Student: The target is the phage tail assembly chaperone protein from Hyphomicrobiales, possibly one domain of it. The binder is an 86-residue minibinder.

Target sequence: MTDTAIVAKLSRSYTVAGNEVDSISFRVPKLADLLDVERAAIVAGIQGSHGMTALMIAQLSDATMSEIGEFSMADYATCDRAISPFMKTAEGGGGG

Starting binder sequence: SYRARLRVLLERLEALPEGGSIEDVIEILREFLRVRWRMLNGGEEDEEAEEEAEERIEYLVNVAQGLSAKTLKNVLRDQIQYLLNQ

Modelled complex:
Amino acid sequence: MTDTAIVAKLSRSYTVAGNEVDSISFRVPKLADLLDVERAAIVAGIQGSHGMTALMIAQLSDATMSEIGEFSMADYATCDRAISPFMKTAEGGGGG
Amino acid sequence: SYRARLRVLLERLEALPEGGSIEDVIEILREFLRVRWRMLNGGEEDEEAEEEAEERIEYLVNVAQGLSAKTLKNVLRDQIQYLLNQ
Repeated sequence: MTDTAIVAKLSRSYTVAGNEVDSISFRVPKLADLLDVERAAIVAGIQGSHGMTALMIAQLSDATMSEIGEFSMADYATCDRAISPFMKTAEGGGGG
Repeated sequence: SYRARLRVLLERLEALPEGGSIEDVIEILREFLRVRWRMLNGGEEDEEAEEEAEERIEYLVNVAQGLSAKTLKNVLRDQIQYLLNQ
């Protein structure tokens, strides 16, 4: 069994799940994760592509939305870039 | 007070075992949504507004039934903490 972690190296340390980290590990996304995120957005009243992306980052990692909200825009983009290849199923697919 | 209620809800949420049932999280969500509505409406009652609020709460609860318990717990924690930090 091979479990490949998706890792985003951040430009600075942040507090995530009570730890100081300078990288975020993500699970490989499944369709169920995207469906969870879509429902979560409704419950939370979150709209927009960046909100959906932040929810997906939270879904796939140990980070909370509040913790992700503290990321610099560059570090947020690094997280988005790290997970984007694994969100594609065919041309034009995709979360966030 | 509403803030005291929110702290109790957060404590209940964090006390839930990992892998616990979504029903326990749903009950906390329902109570949270009622507290939030009352905070936003200044605690005053308007029967028509209250009925609309209960309908909206039940809609959101129904949507939340489709979530994994982990995802719902994370969403609820974030929402409670957001209000506590106001």

Tutor: Every structure and every change in binding we discuss is a computed prediction; none of it has been measured at the bench.

Student: Take the starting design as the parent. Val63, on the binder's third helix, lies against the target's Arg39, Ile42 and Val43. How would p.Val63Gln change the interaction with the target?

Tutor: It is predicted to weaken it. Gln63 keeps contact only with Ile42, and the backbone hydrogen bond from the binder's Ser68 to the target's Asp36 disappears. Probably a polar side chain is a poor replacement for a greasy one here. The parent stays as it was.

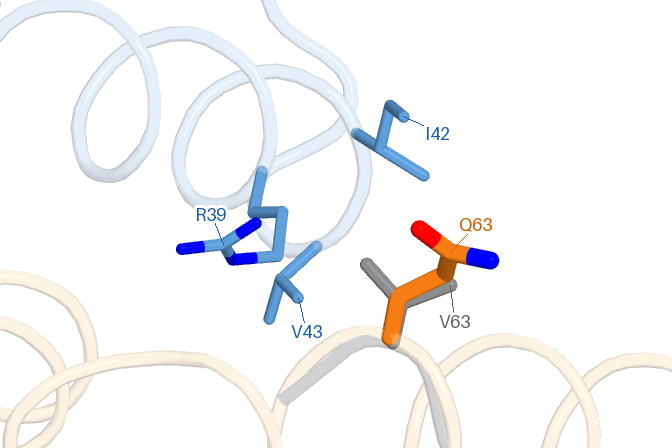
Close-up of p.Val63Gln, with the old side chain gray, the new one orange, and the target's Arg39, Ile42 and Val43 blue. Each close-up shows one of several predicted models, with close polar atoms joined by dashes; only those that persist from model to model count as bonds in the text.

Student: The next design pairs p.Ala64Tyr with p.Leu67His. Ala64, on helix 3, just reaches the target's Val43; Leu67, in the loop after that helix, rests on Asp36, Arg39 and Ala40. Does this variant lose or gain affinity relative to the parent?

Tutor: It loses predicted affinity, by a wide margin. Neither new side chain has a reliable placement. Tyr64 is far bulkier than alanine and His67 is more polar than leucine, so either could be at fault; the pair can't tell us which. The parent is unchanged.

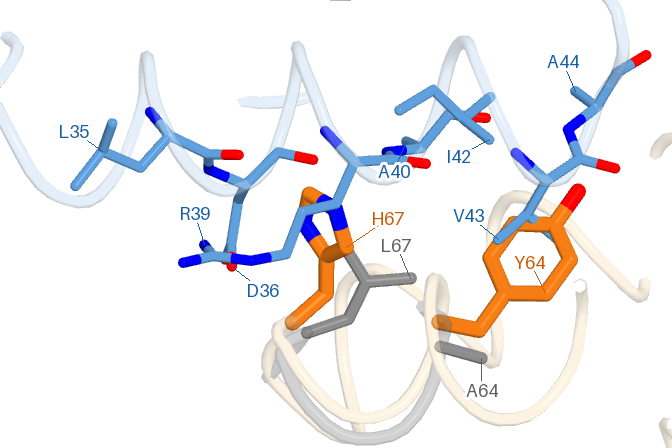
Close-up of p.Leu67His and p.Ala64Tyr, laid onto the parent's pose, with the target's Leu35, Asp36, Arg39, Ala40, Ile42, Val43 and Ala44.

Student: Now p.Val75Thr. Val75 is on helix 4 and sits against the target's Ala40. Is binding to the target preserved?

Tutor: Preserved and improved, according to the prediction. Thr75 itself touches Ala40 and Ala44 only lightly. What appears is elsewhere: the side chain of the binder's Arg36, on helix 2, now hydrogen-bonds to the target's backbone at Val43 and Ala44. Those new bonds plausibly outweigh the thinner contact at 75. This mutation is carried forward, so the parent now has Thr75.

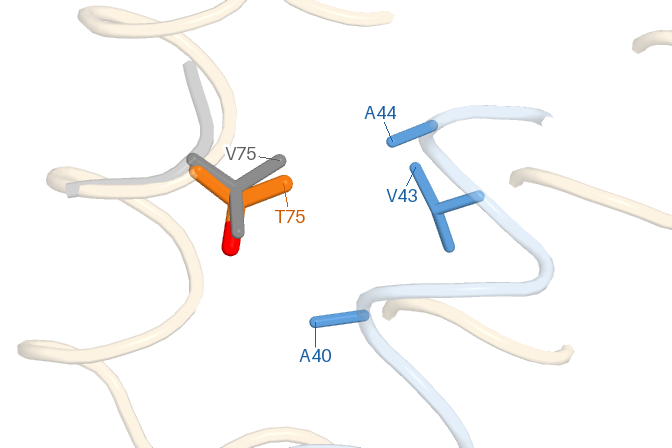
Close-up of p.Val75Thr with the target's Ala40, Val43 and Ala44.

Student: Quick sanity check on p.Ser68Arg with p.Thr71Leu: gain, loss, or wash? Ser68, in the loop, hydrogen-bonds to the target's Asp36 through both backbone and side chain. Thr71, on helix 4, hydrogen-bonds to Asp36 and Gln59 and also lies against Asp36.

Tutor: A large predicted loss. Neither replacement is placed with any certainty. Leucine's side chain cannot form hydrogen bonds as threonine's does, which may contribute, but the effect of Arg68 isn't separated from it. Neither mutation is kept.

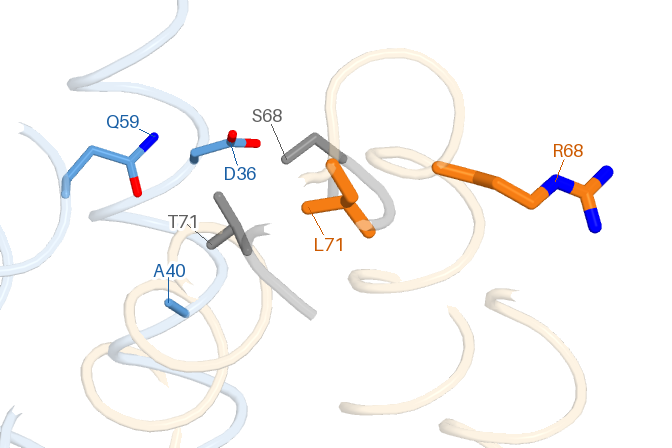
Close-up of p.Thr71Leu and p.Ser68Arg, laid onto the parent's pose, with the target's Asp36, Ala40 and Gln59.

Student: What's the likely effect of p.Val63Asp together with p.Thr75Tyr? Val63 still covers Arg39, Ile42 and Val43 of the target, while Thr75 grazes Ala40 and Ala44.

Tutor: Likely a large loss in binding. The predicted positions of Asp63 and Tyr75 can't be trusted. Asp63 puts a charge where a greasy side chain met Ile42 and Val43, and Tyr75 is much larger than threonine. Both look unfavorable, though their shares are unknown. The parent stands.

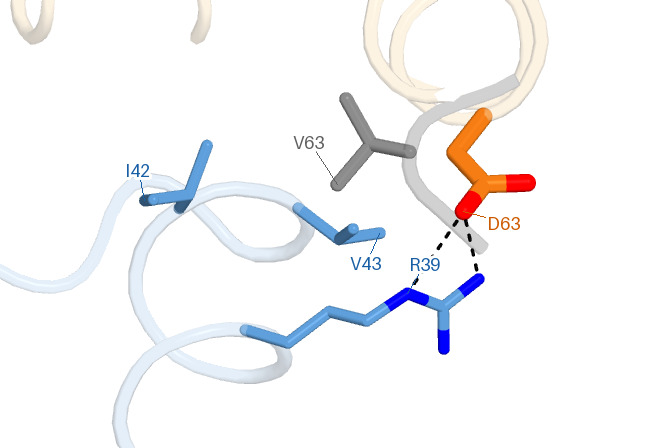
Close-up of p.Val63Asp with the target's Arg39, Ile42 and Val43.

Student: How would p.Arg36Met plus p.Ala64Gly change the interaction? Arg36 holds the target's backbone at Val43 and Ala44 by side-chain hydrogen bonds, and Ala64 lightly meets Val43.

Tutor: It is predicted to weaken it greatly, with no dependable position for either new residue. Methionine can't replace arginine's hydrogen bonds, a reasonable suspect, but glycine can also loosen a helix. The two aren't disentangled, and the parent remains.

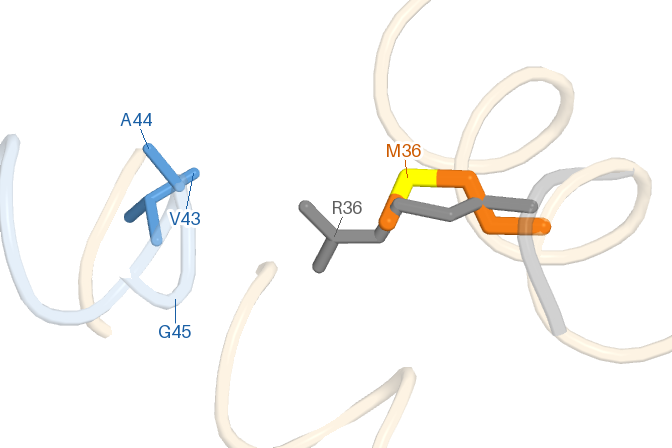
Close-up of p.Arg36Met, laid onto the parent's pose, with the target's Val43, Ala44 and Gly45.

Student: I'd like to know whether p.Val63Tyr with p.Ser68Lys loses or gains affinity relative to the parent. Val63 lies on Arg39, Ile42 and Val43; Ser68 hydrogen-bonds to Asp36 through backbone and side chain.

Tutor: It loses a great deal of predicted affinity. Neither Tyr63 nor Lys68 settles into a credible position. Lysine's positive charge near the target's negative Asp36 might sound helpful, yet it doesn't rescue the design. Tyrosine's bulk at 63 is one possible cause. Nothing is carried forward.

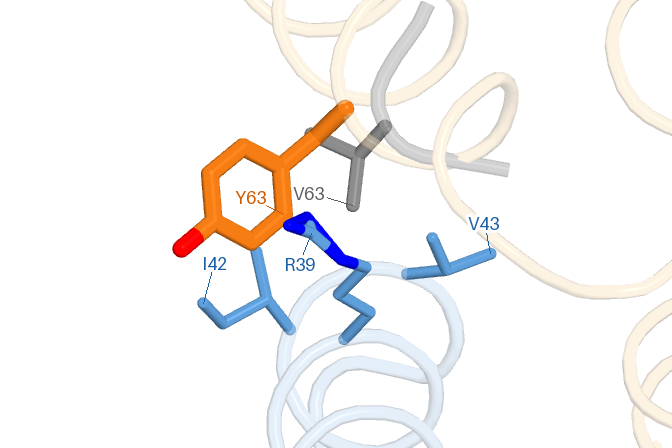
Close-up of p.Val63Tyr with the target's Arg39, Ile42 and Val43.

Student: Is binding preserved with p.Gln79Leu and p.Asn85Gln? Both residues are on helix 4: Gln79 sits against the target's Ala44, and Asn85 brushes its Ser66.

Tutor: No, it's predicted to be much reduced. Neither new side chain can be located reliably, and the contacts don't explain why such modest swaps would cost so much. The parent keeps Gln79 and Asn85.

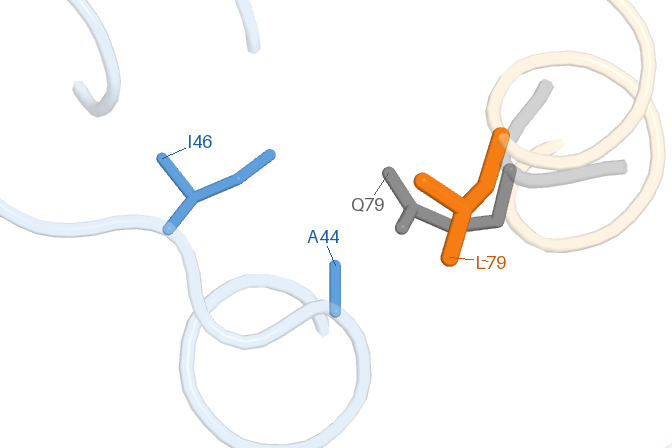
Close-up of p.Gln79Leu, laid onto the parent's pose, with the target's Ala44 and Ile46.

Student: Quick check on p.Leu67Met alone: gain, loss, or wash? Leu67 rests on Asp36, Arg39 and Ala40 of the target.

Tutor: A large predicted loss. Met67 has no trustworthy placement. Since methionine is also greasy and similar in size, lost hydrophobic character can't be the explanation; its greater flexibility might matter, but that is a guess. The parent retains Leu67.

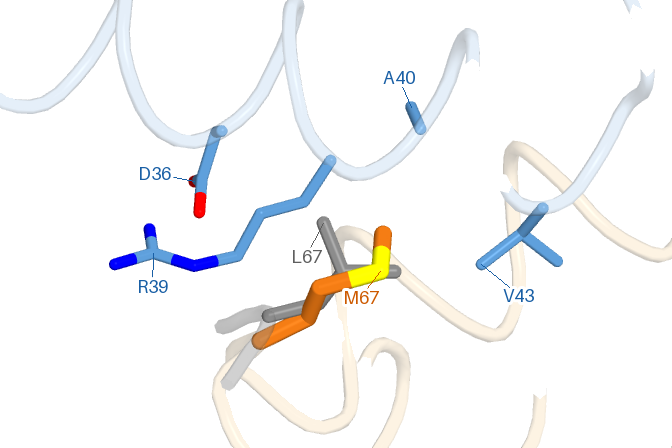
Close-up of p.Leu67Met, laid onto the parent's pose, with the target's Asp36, Arg39, Ala40 and Val43.

Student: What's the likely effect of p.Val63Tyr by itself, replacing the valine that covers Arg39, Ile42 and Val43?

Tutor: Likely a large loss in binding. Tyr63 isn't confidently positioned here either. This single mutation shows that tyrosine at 63 is enough to spoil the prediction without Lys68. With glutamine also worse, the site seems to prefer a side chain both compact and greasy. Val63 stays.

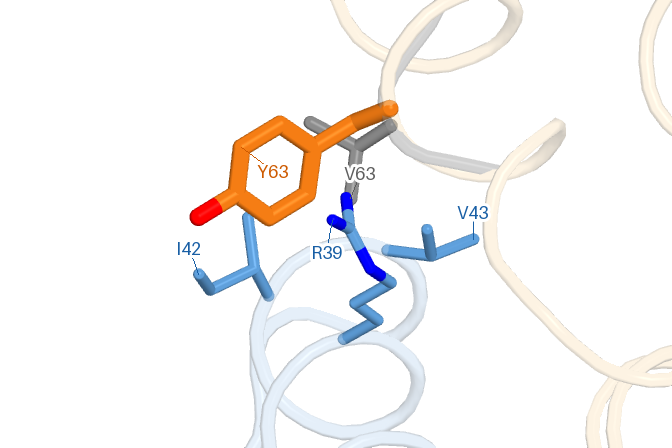
Close-up of p.Val63Tyr as a single mutation, with the target's Arg39, Ile42 and Val43.

Student: How would p.Ala64Gly with p.Ser68Tyr change the interaction? Ala64 lightly touches Val43, and Ser68 hydrogen-bonds to Asp36 through backbone and side chain.

Tutor: It is predicted to weaken it. Gly64 still skims Val43. Tyr68 keeps the backbone hydrogen bond and lies against Asp36, but the side-chain hydrogen bond is gone. The binder's Gly66 gains a backbone hydrogen bond to the target's Arg39, evidently not enough to compensate. Losing serine's small polar contact may hurt, though Gly64 could share the blame. The parent is unchanged.

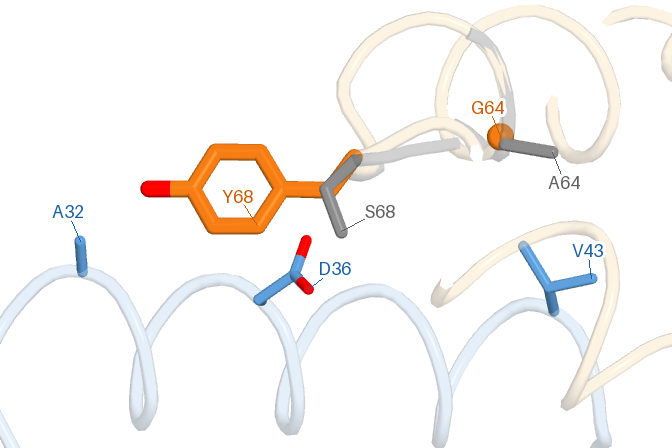
Close-up of p.Ser68Tyr and p.Ala64Gly with the target's Ala32, Asp36 and Val43.

Student: Does p.Leu60Trp with p.Gln81Arg lose or gain affinity relative to the parent? Leu60, on helix 3, sits on the target's Ile42; Gln81, on helix 4, slightly touches Ser66.

Tutor: It loses predicted affinity heavily, and the poses of Trp60 and Arg81 are both unreliable. Tryptophan is much larger than leucine and may not fit over Ile42, but Arg81 came along too, so that stays tentative. Neither is adopted.

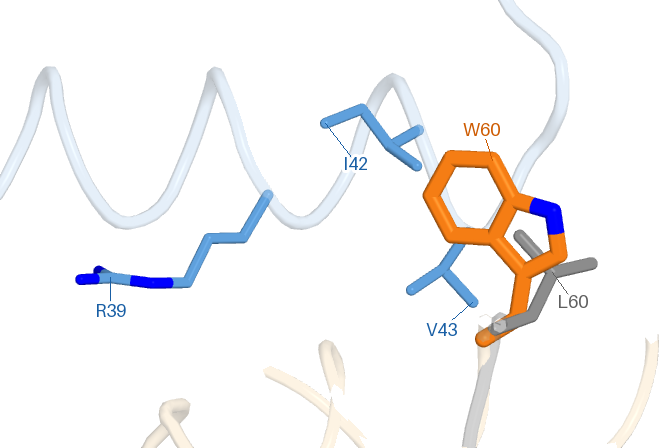
Close-up of p.Leu60Trp, laid onto the parent's pose, with the target's Arg39, Ile42 and Val43.

Student: Is binding preserved with p.Leu60Phe and p.Asp78Trp? Leu60 meets Ile42. Asp78, on helix 4, lies against the target's Met65 and its side chain hydrogen-bonds to that residue's backbone.

Tutor: No, it's predicted to be far weaker. Phe60 still covers Ile42, and Trp78 spreads over Ala44, Ile46 and Met65, but aspartate's hydrogen bond is lost. Broader greasy contact evidently doesn't guarantee a better prediction. Which mutation does the damage is unresolved, and the parent stands.

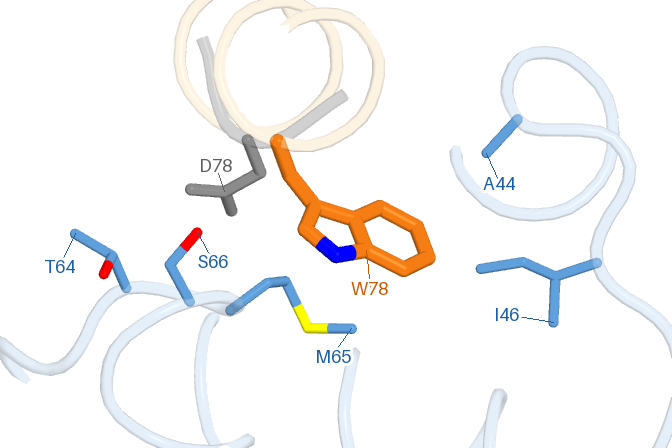
Close-up of p.Asp78Trp with the target's Ala44, Ile46, Thr64, Met65 and Ser66.

Student: Quick check on p.Leu29Phe: gain, loss, or wash? Leu29 is on helix 2, against the target's Val43.

Tutor: A predicted loss. Phe29 still meets Val43, but the side-chain hydrogen bonds from Arg36 to the backbone of Val43 and Ala44, and from Asp78 to that of Met65, all vanish. The larger ring may shift the binder slightly. Leu29 is retained.

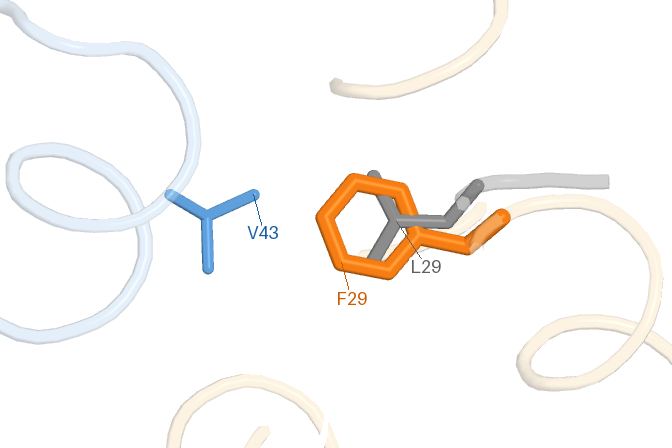
Close-up of p.Leu29Phe with the target's Val43.

Student: What's the likely effect of p.Leu67Asn, at the loop position that touches Asp36, Arg39 and Ala40?

Tutor: Likely a large loss in binding, with Asn67 given no firm position. Asparagine is polar and gives up leucine's greasy contact, which may be part of the cost; methionine's failure alone says it isn't the whole story. Leu67 remains in the parent.

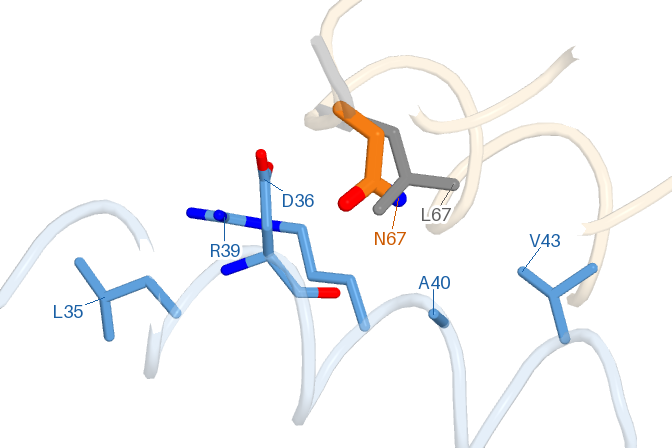
Close-up of p.Leu67Asn, laid onto the parent's pose, with the target's Leu35, Asp36, Arg39, Ala40 and Val43.

Student: How would p.Asp78Val change the interaction? Asp78 touches Met65 and hydrogen-bonds to its backbone.

Tutor: It is predicted to weaken it severely. Val78's placement is uncertain. Valine's side chain can't make that hydrogen bond, a likely contributor, and this time no second mutation clouds the result. The parent keeps Asp78.

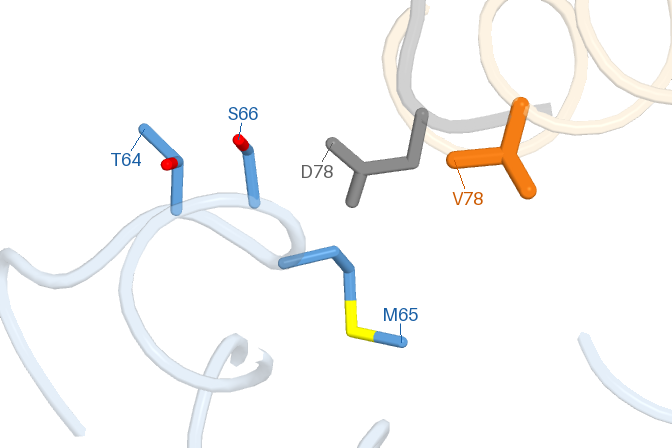
Close-up of p.Asp78Val with the target's Thr64, Met65 and Ser66.

Student: Does p.Ser68Tyr with p.Gln81Thr lose or gain affinity? Ser68 has its two kinds of hydrogen bond to Asp36, and Gln81 glances off Ser66.

Tutor: It loses much predicted affinity, and neither new residue is placed dependably. Tyrosine's size may crowd the spot beside Asp36, but Thr81's contribution is not isolated. The parent carries on unchanged.

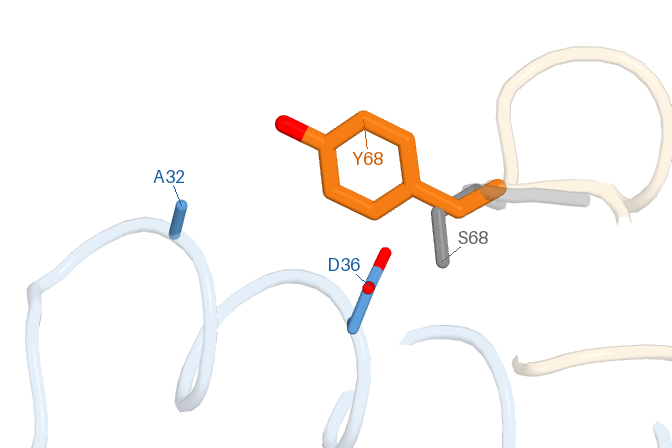
Close-up of p.Ser68Tyr, laid onto the parent's pose, with the target's Ala32 and Asp36.

Student: Is binding preserved with p.Arg36Ala and p.Thr75Ile? Arg36 hydrogen-bonds to the backbone of Val43 and Ala44; Thr75 lightly touches Ala40 and Ala44.

Tutor: No, it's predicted to be greatly reduced. Ala36 has no lasting contact with the target, while Ile75 sits against Ala40 and Val43. The added greasy contact doesn't offset the overall loss, perhaps because arginine's hydrogen bonds are gone. Both mutations are dropped.

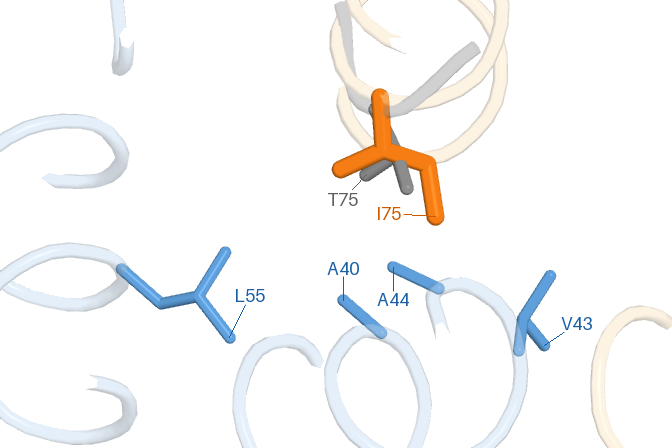
Close-up of p.Thr75Ile with the target's Ala40, Val43, Ala44 and Leu55.

Student: Quick check on p.Glu51Ala with p.Leu67Met: gain, loss, or wash? Glu51, on helix 3, has no steady contact with the target; Leu67 touches Asp36, Arg39 and Ala40.

Tutor: A predicted gain. Met67 contacts Arg39 and Ala40, and Thr75 now sits more firmly on Ala40. Yet the side-chain hydrogen bonds from Arg36 and Asp78 are lost, and Ala51 still doesn't touch the target. Methionine alone failed in the same parent, so Ala51 must change the outcome, but the contacts don't show how. Both mutations are carried forward.

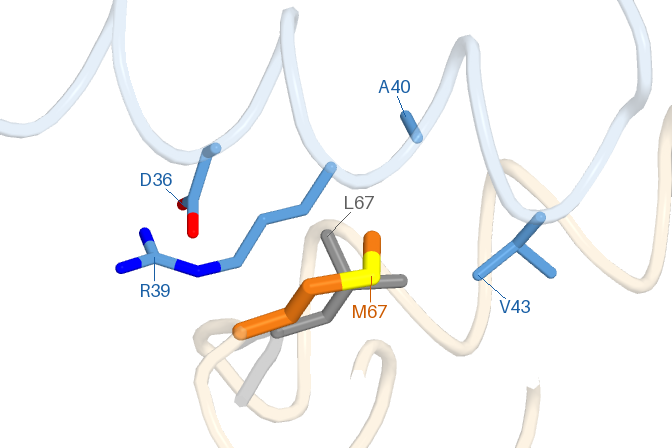
Close-up of p.Leu67Met with the target's Asp36, Arg39, Ala40 and Val43.

Student: Which design is best overall, then?

Tutor: This last one, with Ala51, Met67 and Thr75. It is predicted to bind far better than the starting design.

Final binder sequence: SYRARLRVLLERLEALPEGGSIEDVIEILREFLRVRWRMLNGGEEDEEAEAEAEERIEYLVNVAQGMSAKTLKNTLRDQIQYLLNQ

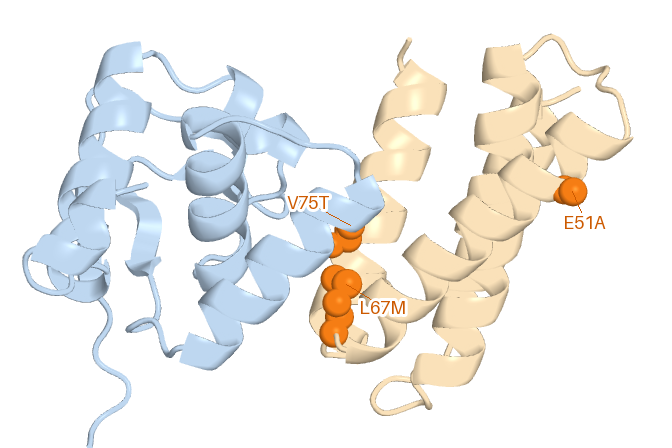
The whole final complex, target pale blue and binder pale orange, with the side chains that differ from the start as orange spheres.

Student: What does this target want from a binder?

Tutor: The predictions favor compact, greasy side chains over the target's Ile42 and Val43. Val63 is the clearest case: glutamine and tyrosine each fail there alone. Leu29 beats phenylalanine, and Leu60 is best left alone, though its larger replacements were only tried in pairs.

Beside Asp36, keep small hydrogen-bonding residues: Ser68 and Thr71. Every design that changes them does worse, always with a second mutation present. Near Ala40, threonine at 75 is favored over valine; tyrosine and isoleucine appear only in losing pairs. At 67, leucine works, and methionine works only alongside Ala51.

Keep Asp78 by Met65, since valine alone is costly. Its hydrogen bond isn't indispensable, however: the final design lacks it, along with those of Arg36. Avoid bulk or charge at the greasy center, and don't assume that more contact means stronger predicted binding.